Scientist: The target is a bacterial NUDIX hydrolase, or possibly one domain of it, and the binder is an 83-residue minibinder.

Target sequence: MYIAAYLVLIKDGKILLSKRKDTGYQDGNFSLVSGHFDGAETAKQCIIREAKEEANIKLTLDATNEVHVLHQLCPDKEYMGVFLKTDYWSGTIENLKPDKCDELTWFDLDNLPSNMVPEISSALENIKNGIFYSEFGW

Starting binder: MILIDKIAKTEEDAEKAKELLKEIMKELGLDNFEPAPEQTIENEKARLDIDMLEYDGKNYVAFFVWKKKDGKLYPYIQILIEV

The predicted pose of the binder on its target:
């Protein structure tokens, strides 16, 4: 079983999405800035670390809050995904992992791309509806 | 591994936060820094980023202290000082 953190970054009605590339899973589809826990870290610590590594975004502990938990079954893996929303950050967004991310792009919340990673699209809809816990792929 | 998250809004709190930051940076071997926006200071063990940040309608100088481990940056201390 794996644990991952996902960044829900919203500014002026737009959400930052990350297009997957050469990861072996859902490549060509939009997901979120995210990553696996390295152990001995909280979900907030994990997403603060991953946001800096992937997007040059510096999140603060105070501004970053858990908004959703996704229990996901993939063909060969089981995940618990923690989704964290942040109200403010610093840094200029930059794609620091171009080998695994094709683009970091802002999309209108009302007009998300048609090629979303399905479980991420599902989680975002649940977050919009105030649902804290959901299951995907069972 | 985040030890401290502090927001300083008074001159007294800002002075205490700066003194704490100097002590921590000395411990990490980064003790020759001047607090100014958009500055990065690092060595083999740690990194300090200094940014401008807006929070709750106000502006802060934000100090992000990271520890290095296995080629990665882990959040250690975050201090925001209202300007």
């Amino acid at each position: 079983m794996y644990i991952a953190a996902y960044l829900v970054l919203i500014k002026d009605g737009k959400i930052l999405l990350s297009k997957r590339k050469d990861t072996g899973y859902q490549d060509g589809n939009f997901s979120l800035v995210s990553g696996h826990f390295d152990g001995a870290e909280t979900a907030k610590q994990c997403i603060i670390r991953e946001a800096k590594e992937e997007a040059n975004i510096k999140l603060t502990l105070d501004a970053t809050n858990e908004v959703h938990v996704l229990h996901q079954l993939c063909p060969d893996k089981e995940y618990m995904g923690v989704f964290l929303k942040t109200d403010y950050w610093s840094g200029t967004i930059e794609n620091l992992k171009p080998d695994k991310c094709d683009e970091l792009t802002w999309f209108d919340l009302d007009n998300l791309p048609s090629n979303m990673v399905p479980e991420i699209s599902s989680a975002l809809e649940n977050i919009k509806n105030g649902i804290f816990y959901s299951e995907f792929g069972w | 591994m985040i030890l401290i998250d502090k927001i300083a809004k008074t001159e007294e709190d800002a002075e205490k936060a700066k003194e704490l930051l100097k002590e921590i940076m000395k411990e990490l071997g980064l003790d020759n820094f001047e607090p100014a926006p958009e500055q990065t200071i690092e060595n083999e063990k740690a990194r300090l980023d200094i940014d401008m940040l807006e929070y709750d309608g106000k502006n802060y100088v934000a100090f992000f202290v990271w520890k290095k481990k296995d080629g990665k940056l882990y959040p250690y201390i975050q201090i925001l000082i209202e300007v």

What is the site like?

Colleague: It spans helices and loops, with charged residues such as Asp38, Lys52, Lys58 and Asp62 around nonpolar Ile48 and Leu61. All the structures and outcomes we discuss are model predictions, plausible but untested.

Scientist: The first round is D5Y+L53S. Binder Asp5 touches target Leu61 and hydrogen-bonds to Asp62's backbone, while binder Leu53 rests on target Tyr88 and Ser90. Would the variant bind less well?

Colleague: Yes, far less well, by prediction. No reliable pose emerges. Tyrosine may crowd its neighbors, or serine may be too short.

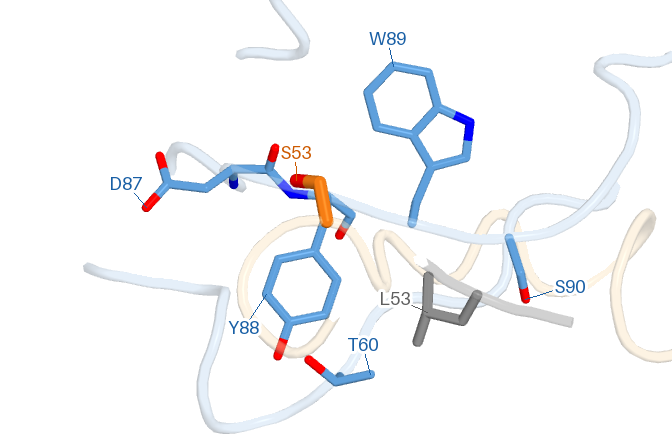
L53S, overlaid on the earlier pose near target Tyr88 and Ser90, with the old side chain gray, the new orange and target residues blue. These views use one predicted model apiece and draw its polar contacts as dashes; the text goes by what most predictions agree on, which may be fewer bonds.

Scientist: D5T+D51N also replaces binder Asp51, which salt-bridges target Lys58 and hydrogen-bonds to Ser90. Is it an upgrade?

Colleague: No, a large predicted downgrade. Thr5 only grazes the target, and neutral Asn51 trades the salt bridge for a hydrogen bond, probably a poorer match for lysine.

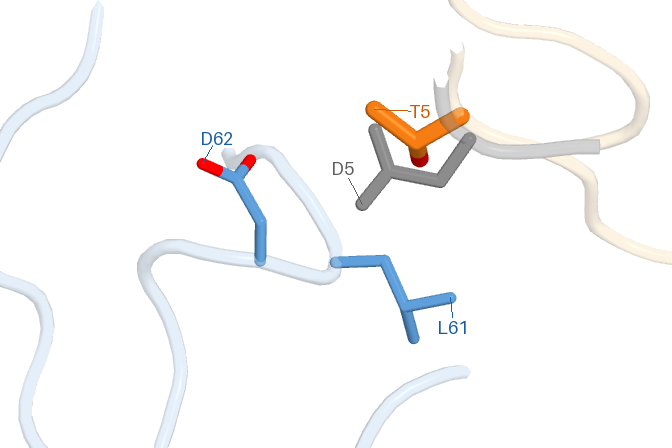
D5T beside target Leu61 and Asp62.

Scientist: In W66F+Y74H, the outgoing tryptophan covers target Ile48, Lys52 and Lys58, and the tyrosine touches Arg49 and hydrogen-bonds to Asp38. Would the binder hold more firmly?

Colleague: No, less firmly, the model suggests. Phe66 keeps only target Lys52, and His74 only Arg49. The smaller rings seem to lack reach, although binder Asp49 gains salt bridges.

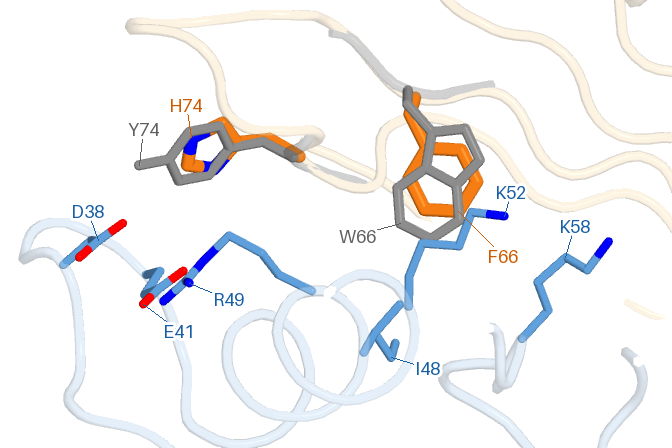
W66F+Y74H near target Asp38, Ile48, Arg49 and Lys52.

Scientist: Binder Met1 hydrogen-bonds to target Gln45 through its backbone, and Pro75 nestles against Gln45, Ile48 and Arg49. What do you predict for M1S+P75V?

Colleague: Probably no change in engagement, so the starting design stays. Ser1 makes no lasting contact, but Val75 retains target Gln45 and Ile48, perhaps because it is compact like proline.

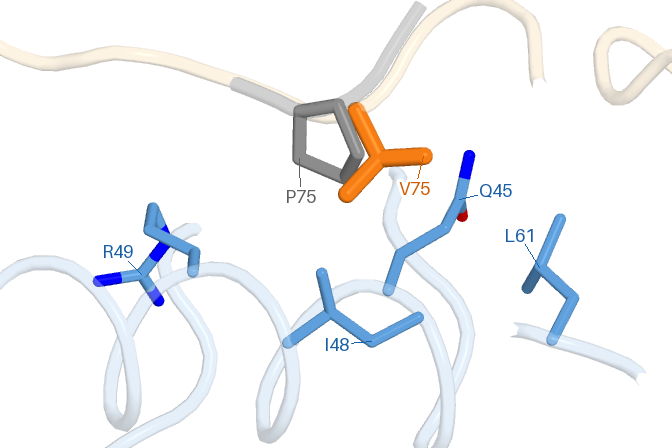
P75V near target Gln45, Ile48 and Arg49.

Scientist: K72I+P75F replaces that proline and binder Lys72, which salt-bridges target Asp38. Would binding be weaker?

Colleague: Yes, much weaker in the prediction, with no dependable pose. Isoleucine cannot pair with aspartate, and phenylalanine may be too bulky.

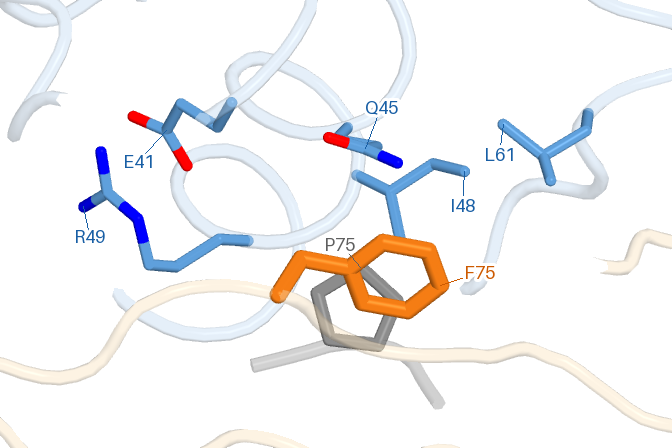
P75F near target Gln45, Ile48 and Arg49.

Scientist: Binder Arg47 sits near the similarly charged target Lys52, and Leu53 against Tyr88 and Ser90. Is R47G+L53F an upgrade?

Colleague: No, a steep computed downgrade, and the placement is uncertain. Glycine removes a repulsion but may loosen the binder's strand, while the new ring may not fit.

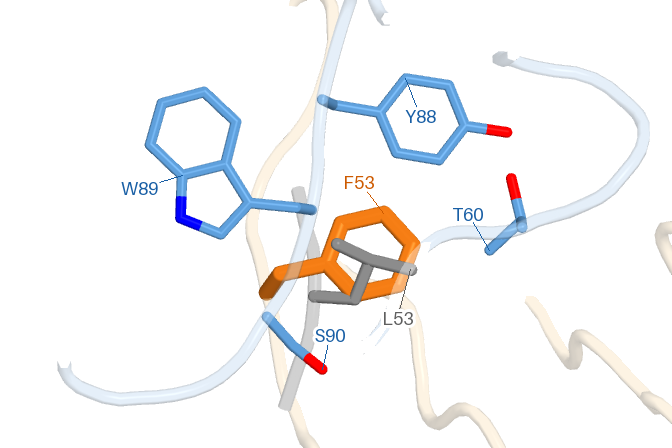
L53F on the earlier pose, near target Tyr88, Trp89 and Ser90.

Scientist: D51Y+Q78L changes the partner of target Lys58, plus binder Gln78, which hydrogen-bonds to the backbone of target Leu59 and Leu61. Would the grip be firmer?

Colleague: No, the expected grip is far looser, with no convincing pose. Tyrosine gives up the charge, and leucine's side chain cannot hydrogen-bond. Either loss could matter.

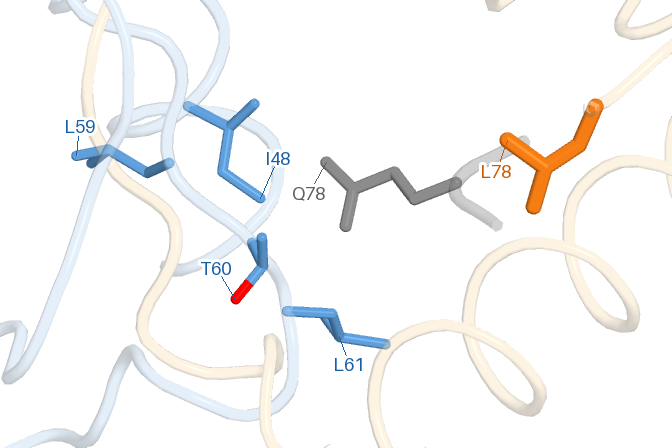
Q78L on the earlier pose, near target Leu59, Thr60 and Leu61.

Scientist: What do you predict for I2S+Q78K, replacing that glutamine and binder Ile2, which just brushes target Gln45?

Colleague: Probably much weaker engagement. The model finds no trustworthy arrangement. Glutamine both donates and accepts hydrogen bonds, whereas lysine only donates, which may not suit that backbone.

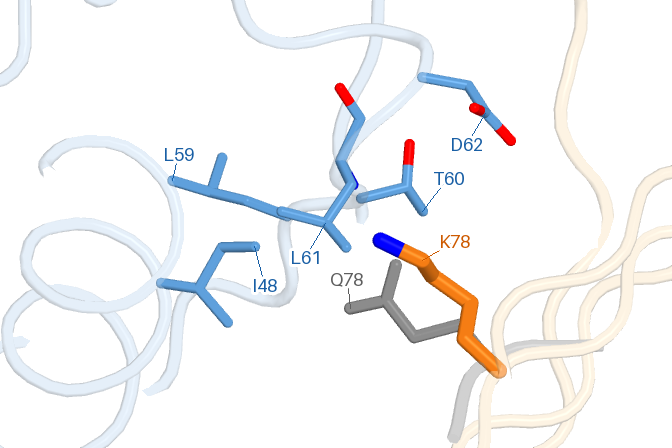
Q78K near target Leu59, Thr60 and Leu61.

Scientist: L53E+Y55R replaces the leucine beside target Tyr88 and Ser90, and binder Tyr55, which touches Tyr88 and hydrogen-bonds to Asp62. Would it bind less well?

Colleague: No, it is predicted to bind better and becomes the running best. Arg55 keeps target Tyr88, salt-bridges Asp62 and hydrogen-bonds to Thr60. Binder Glu53 lies against target Trp89 and Ser90. Binder Asp49 and Asp56 also gain bonds to target Lys52 and Tyr88, respectively, though Asp51 loses its Ser90 hydrogen bond. Charge pairing plausibly helps, but neither substitution is isolated.

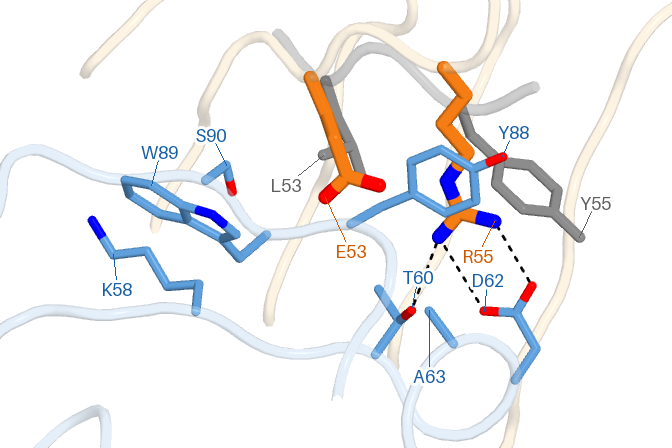
L53E+Y55R near target Thr60, Asp62, Tyr88, Trp89 and Ser90.

Scientist: Binder Met1 now only skims target Ala40 and Gln45, and Asp5 touches Leu61 near the like-charged Asp62. Is M1G+D5E an upgrade?

Colleague: Yes, a predicted upgrade, and it is carried forward. Gly1's backbone hydrogen-bonds to target Ala40 and Gln45. Glu5 touches Leu61 and Asp62 and bonds to the latter's backbone, despite the matching charge. Flexibility and extra reach may help this end settle, as binder Leu3 also gains target Gln45.

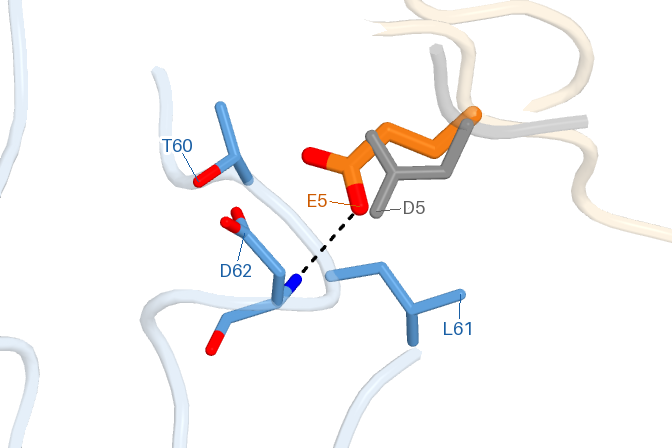
D5E beside target Thr60, Leu61 and Asp62.

Scientist: E5D+I7R shortens that glutamate and replaces binder Ile7, which scarcely meets target Asp62. Would it hold more firmly than the running best?

Colleague: No, less firmly, according to the model. Arg7 salt-bridges target Asp62, but Asp5 loses steady contact and Gly1 its bond to Ala40. The new charge pair apparently cannot compensate.

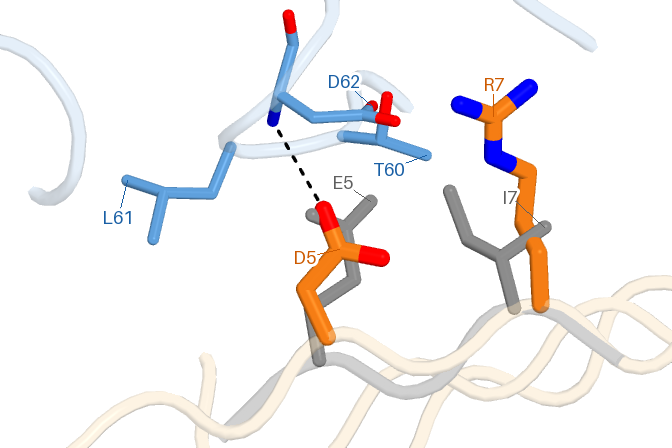
E5D+I7R near target Leu61 and Asp62.

Scientist: Binder Leu3 lies against target Gln45 and Leu61, and Pro75 against Gln45, Ile48 and Arg49. What do you expect from L3V+P75L?

Colleague: Probably far weaker engagement. Val3 keeps both partners, but Leu75 keeps only Ile48, and binder Gln78 loses its bond to target Leu59. Leucine may be large enough to push the surfaces apart.

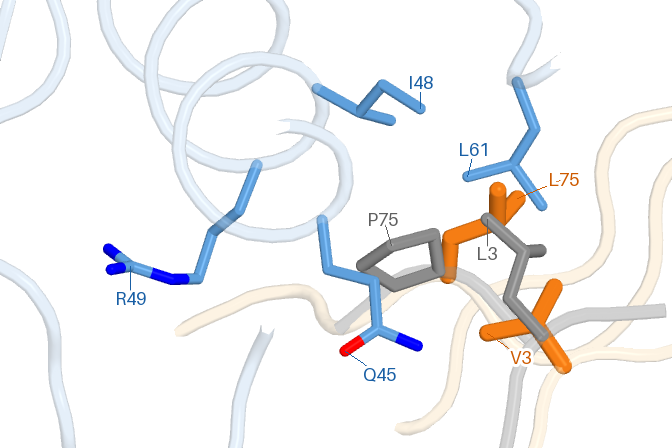
L3V+P75L near target Gln45, Ile48, Arg49 and Leu61.

Scientist: Binder Asp49 salt-bridges target Lys52 and touches Lys58, while Glu54 has only a glancing contact with Tyr88. Would D49Q+E54K bind less well?

Colleague: Yes, far less well in the model, which settles on no clear pose. Both substitutions make the strand more positive, presumably unwelcome opposite the target's lysines.

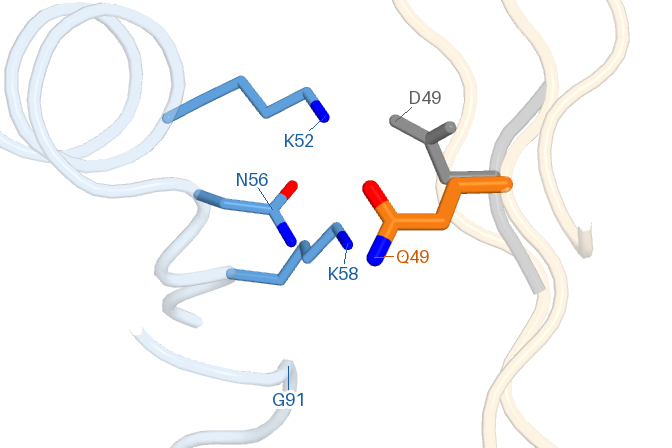
D49Q on the earlier pose, near target Lys52 and Lys58.

Scientist: F64L+Q78H replaces the ring resting on target Lys58 and Thr60, and the glutamine bonded to the target's backbone. Is it an upgrade?

Colleague: No, a severe predicted downgrade, without a credible pose. Leucine offers less surface, and histidine may not reproduce glutamine's bonding geometry.

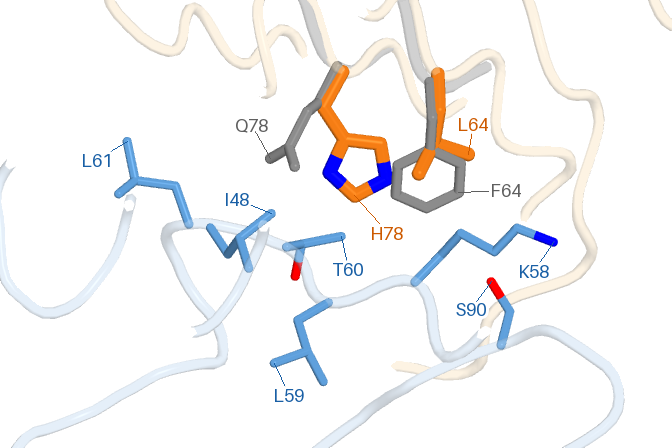
F64L+Q78H on the earlier pose, near target Lys58, Leu59, Thr60 and Leu61.

Scientist: L3T+R47P changes the leucine on target Gln45 and Leu61, and the arginine near Lys52. Would the hold be firmer?

Colleague: No, the computed hold is much looser. Neither new residue keeps steady contact, and Gly1 loses both hydrogen bonds. Threonine may be too polar, or proline may distort the strand.

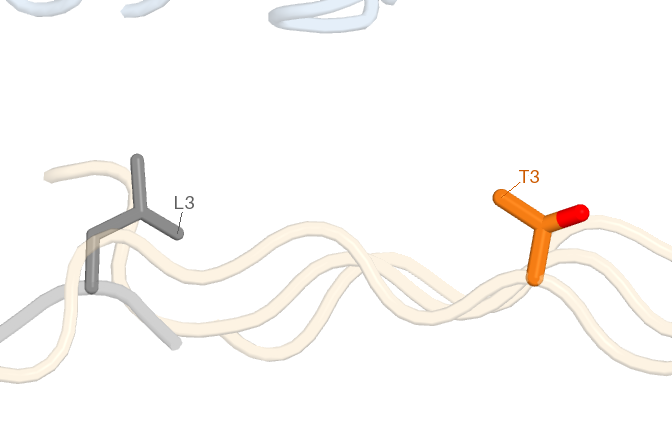
L3T, with the old binder overlaid on the new pose and no target residue close enough to draw.

Scientist: Binder Ile7 still only grazes target Asp62, while Lys72 salt-bridges target Asp38 and touches target Glu53. What is your prediction for I7V+K72A?

Colleague: Probably weaker engagement. Val7 is similarly peripheral, and Ala72 merely brushes target Glu53, so the missing salt bridge is the likelier cause.

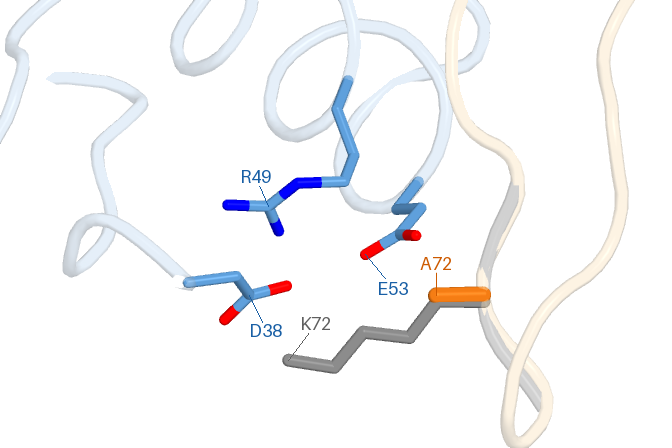
K72A near target Asp38, Arg49 and Glu53.

Scientist: Binder Glu53 rests on target Tyr88 and Trp89, and Arg55 engages Thr60, Asp62 and Tyr88. Would E53D+R55L bind less well?

Colleague: Yes, far less well by prediction, and the pose is unresolved. Aspartate has less reach, and leucine can make neither of arginine's polar bonds.

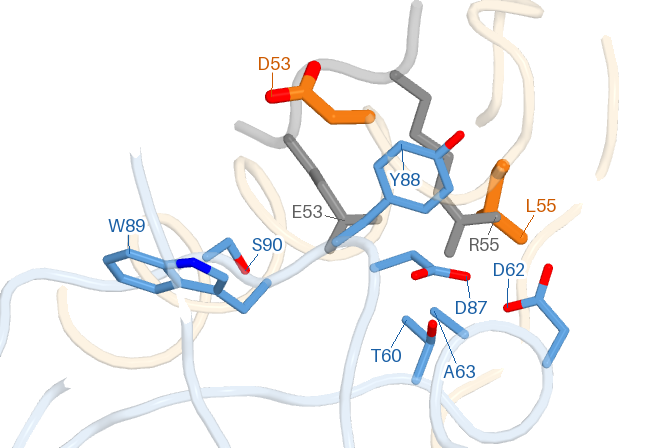
E53D+R55L on the earlier pose, near target Thr60, Asp62, Tyr88 and Trp89.

Scientist: Which design is best overall?

Colleague: The one carrying M1G+D5E+L53E+Y55R. It has a confidently modelled interface and is predicted to bind far better than the start.

Final binder: GILIEKIAKTEEDAEKAKELLKEIMKELGLDNFEPAPEQTIENEKARLDIDMEERDGKNYVAFFVWKKKDGKLYPYIQILIEV

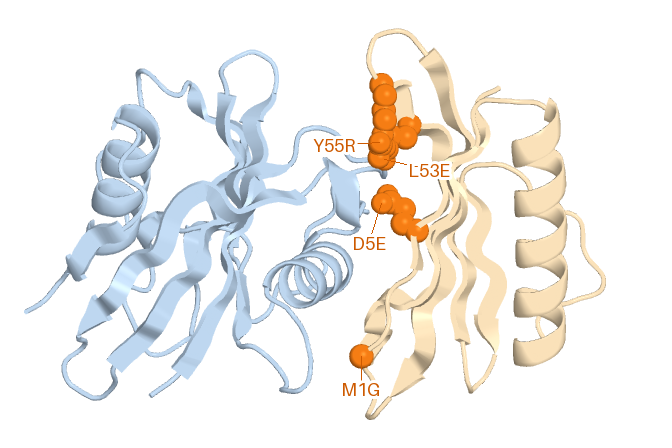
The final complex, with the target pale blue, the binder pale orange and side chains that differ from the start as orange spheres.

Scientist: So what does this target want from a binder?

Colleague: The predictions favor complementary charges: binder Asp49 and Asp51 opposite target Lys52 and Lys58, Arg55 opposite Asp62, and Lys72 opposite Asp38. They favor binder Gln78 bonding to the backbone of target Leu59 and Leu61, and aromatic Phe64, Trp66 and Tyr74 covering the surface around Thr60, Ile48 and Arg49. Binder position 75 suits something compact, such as proline or perhaps valine. The best design also has flexible Gly1, nonpolar Leu3, and glutamates at 5 and 53 that reach target Leu61 and Trp89.

They disfavor removing those paired charges, shrinking the rings, enlarging position 75, replacing Gln78, or putting glycine or proline at strand position 47. Because every round changes a pair of residues, each individual preference remains an inference.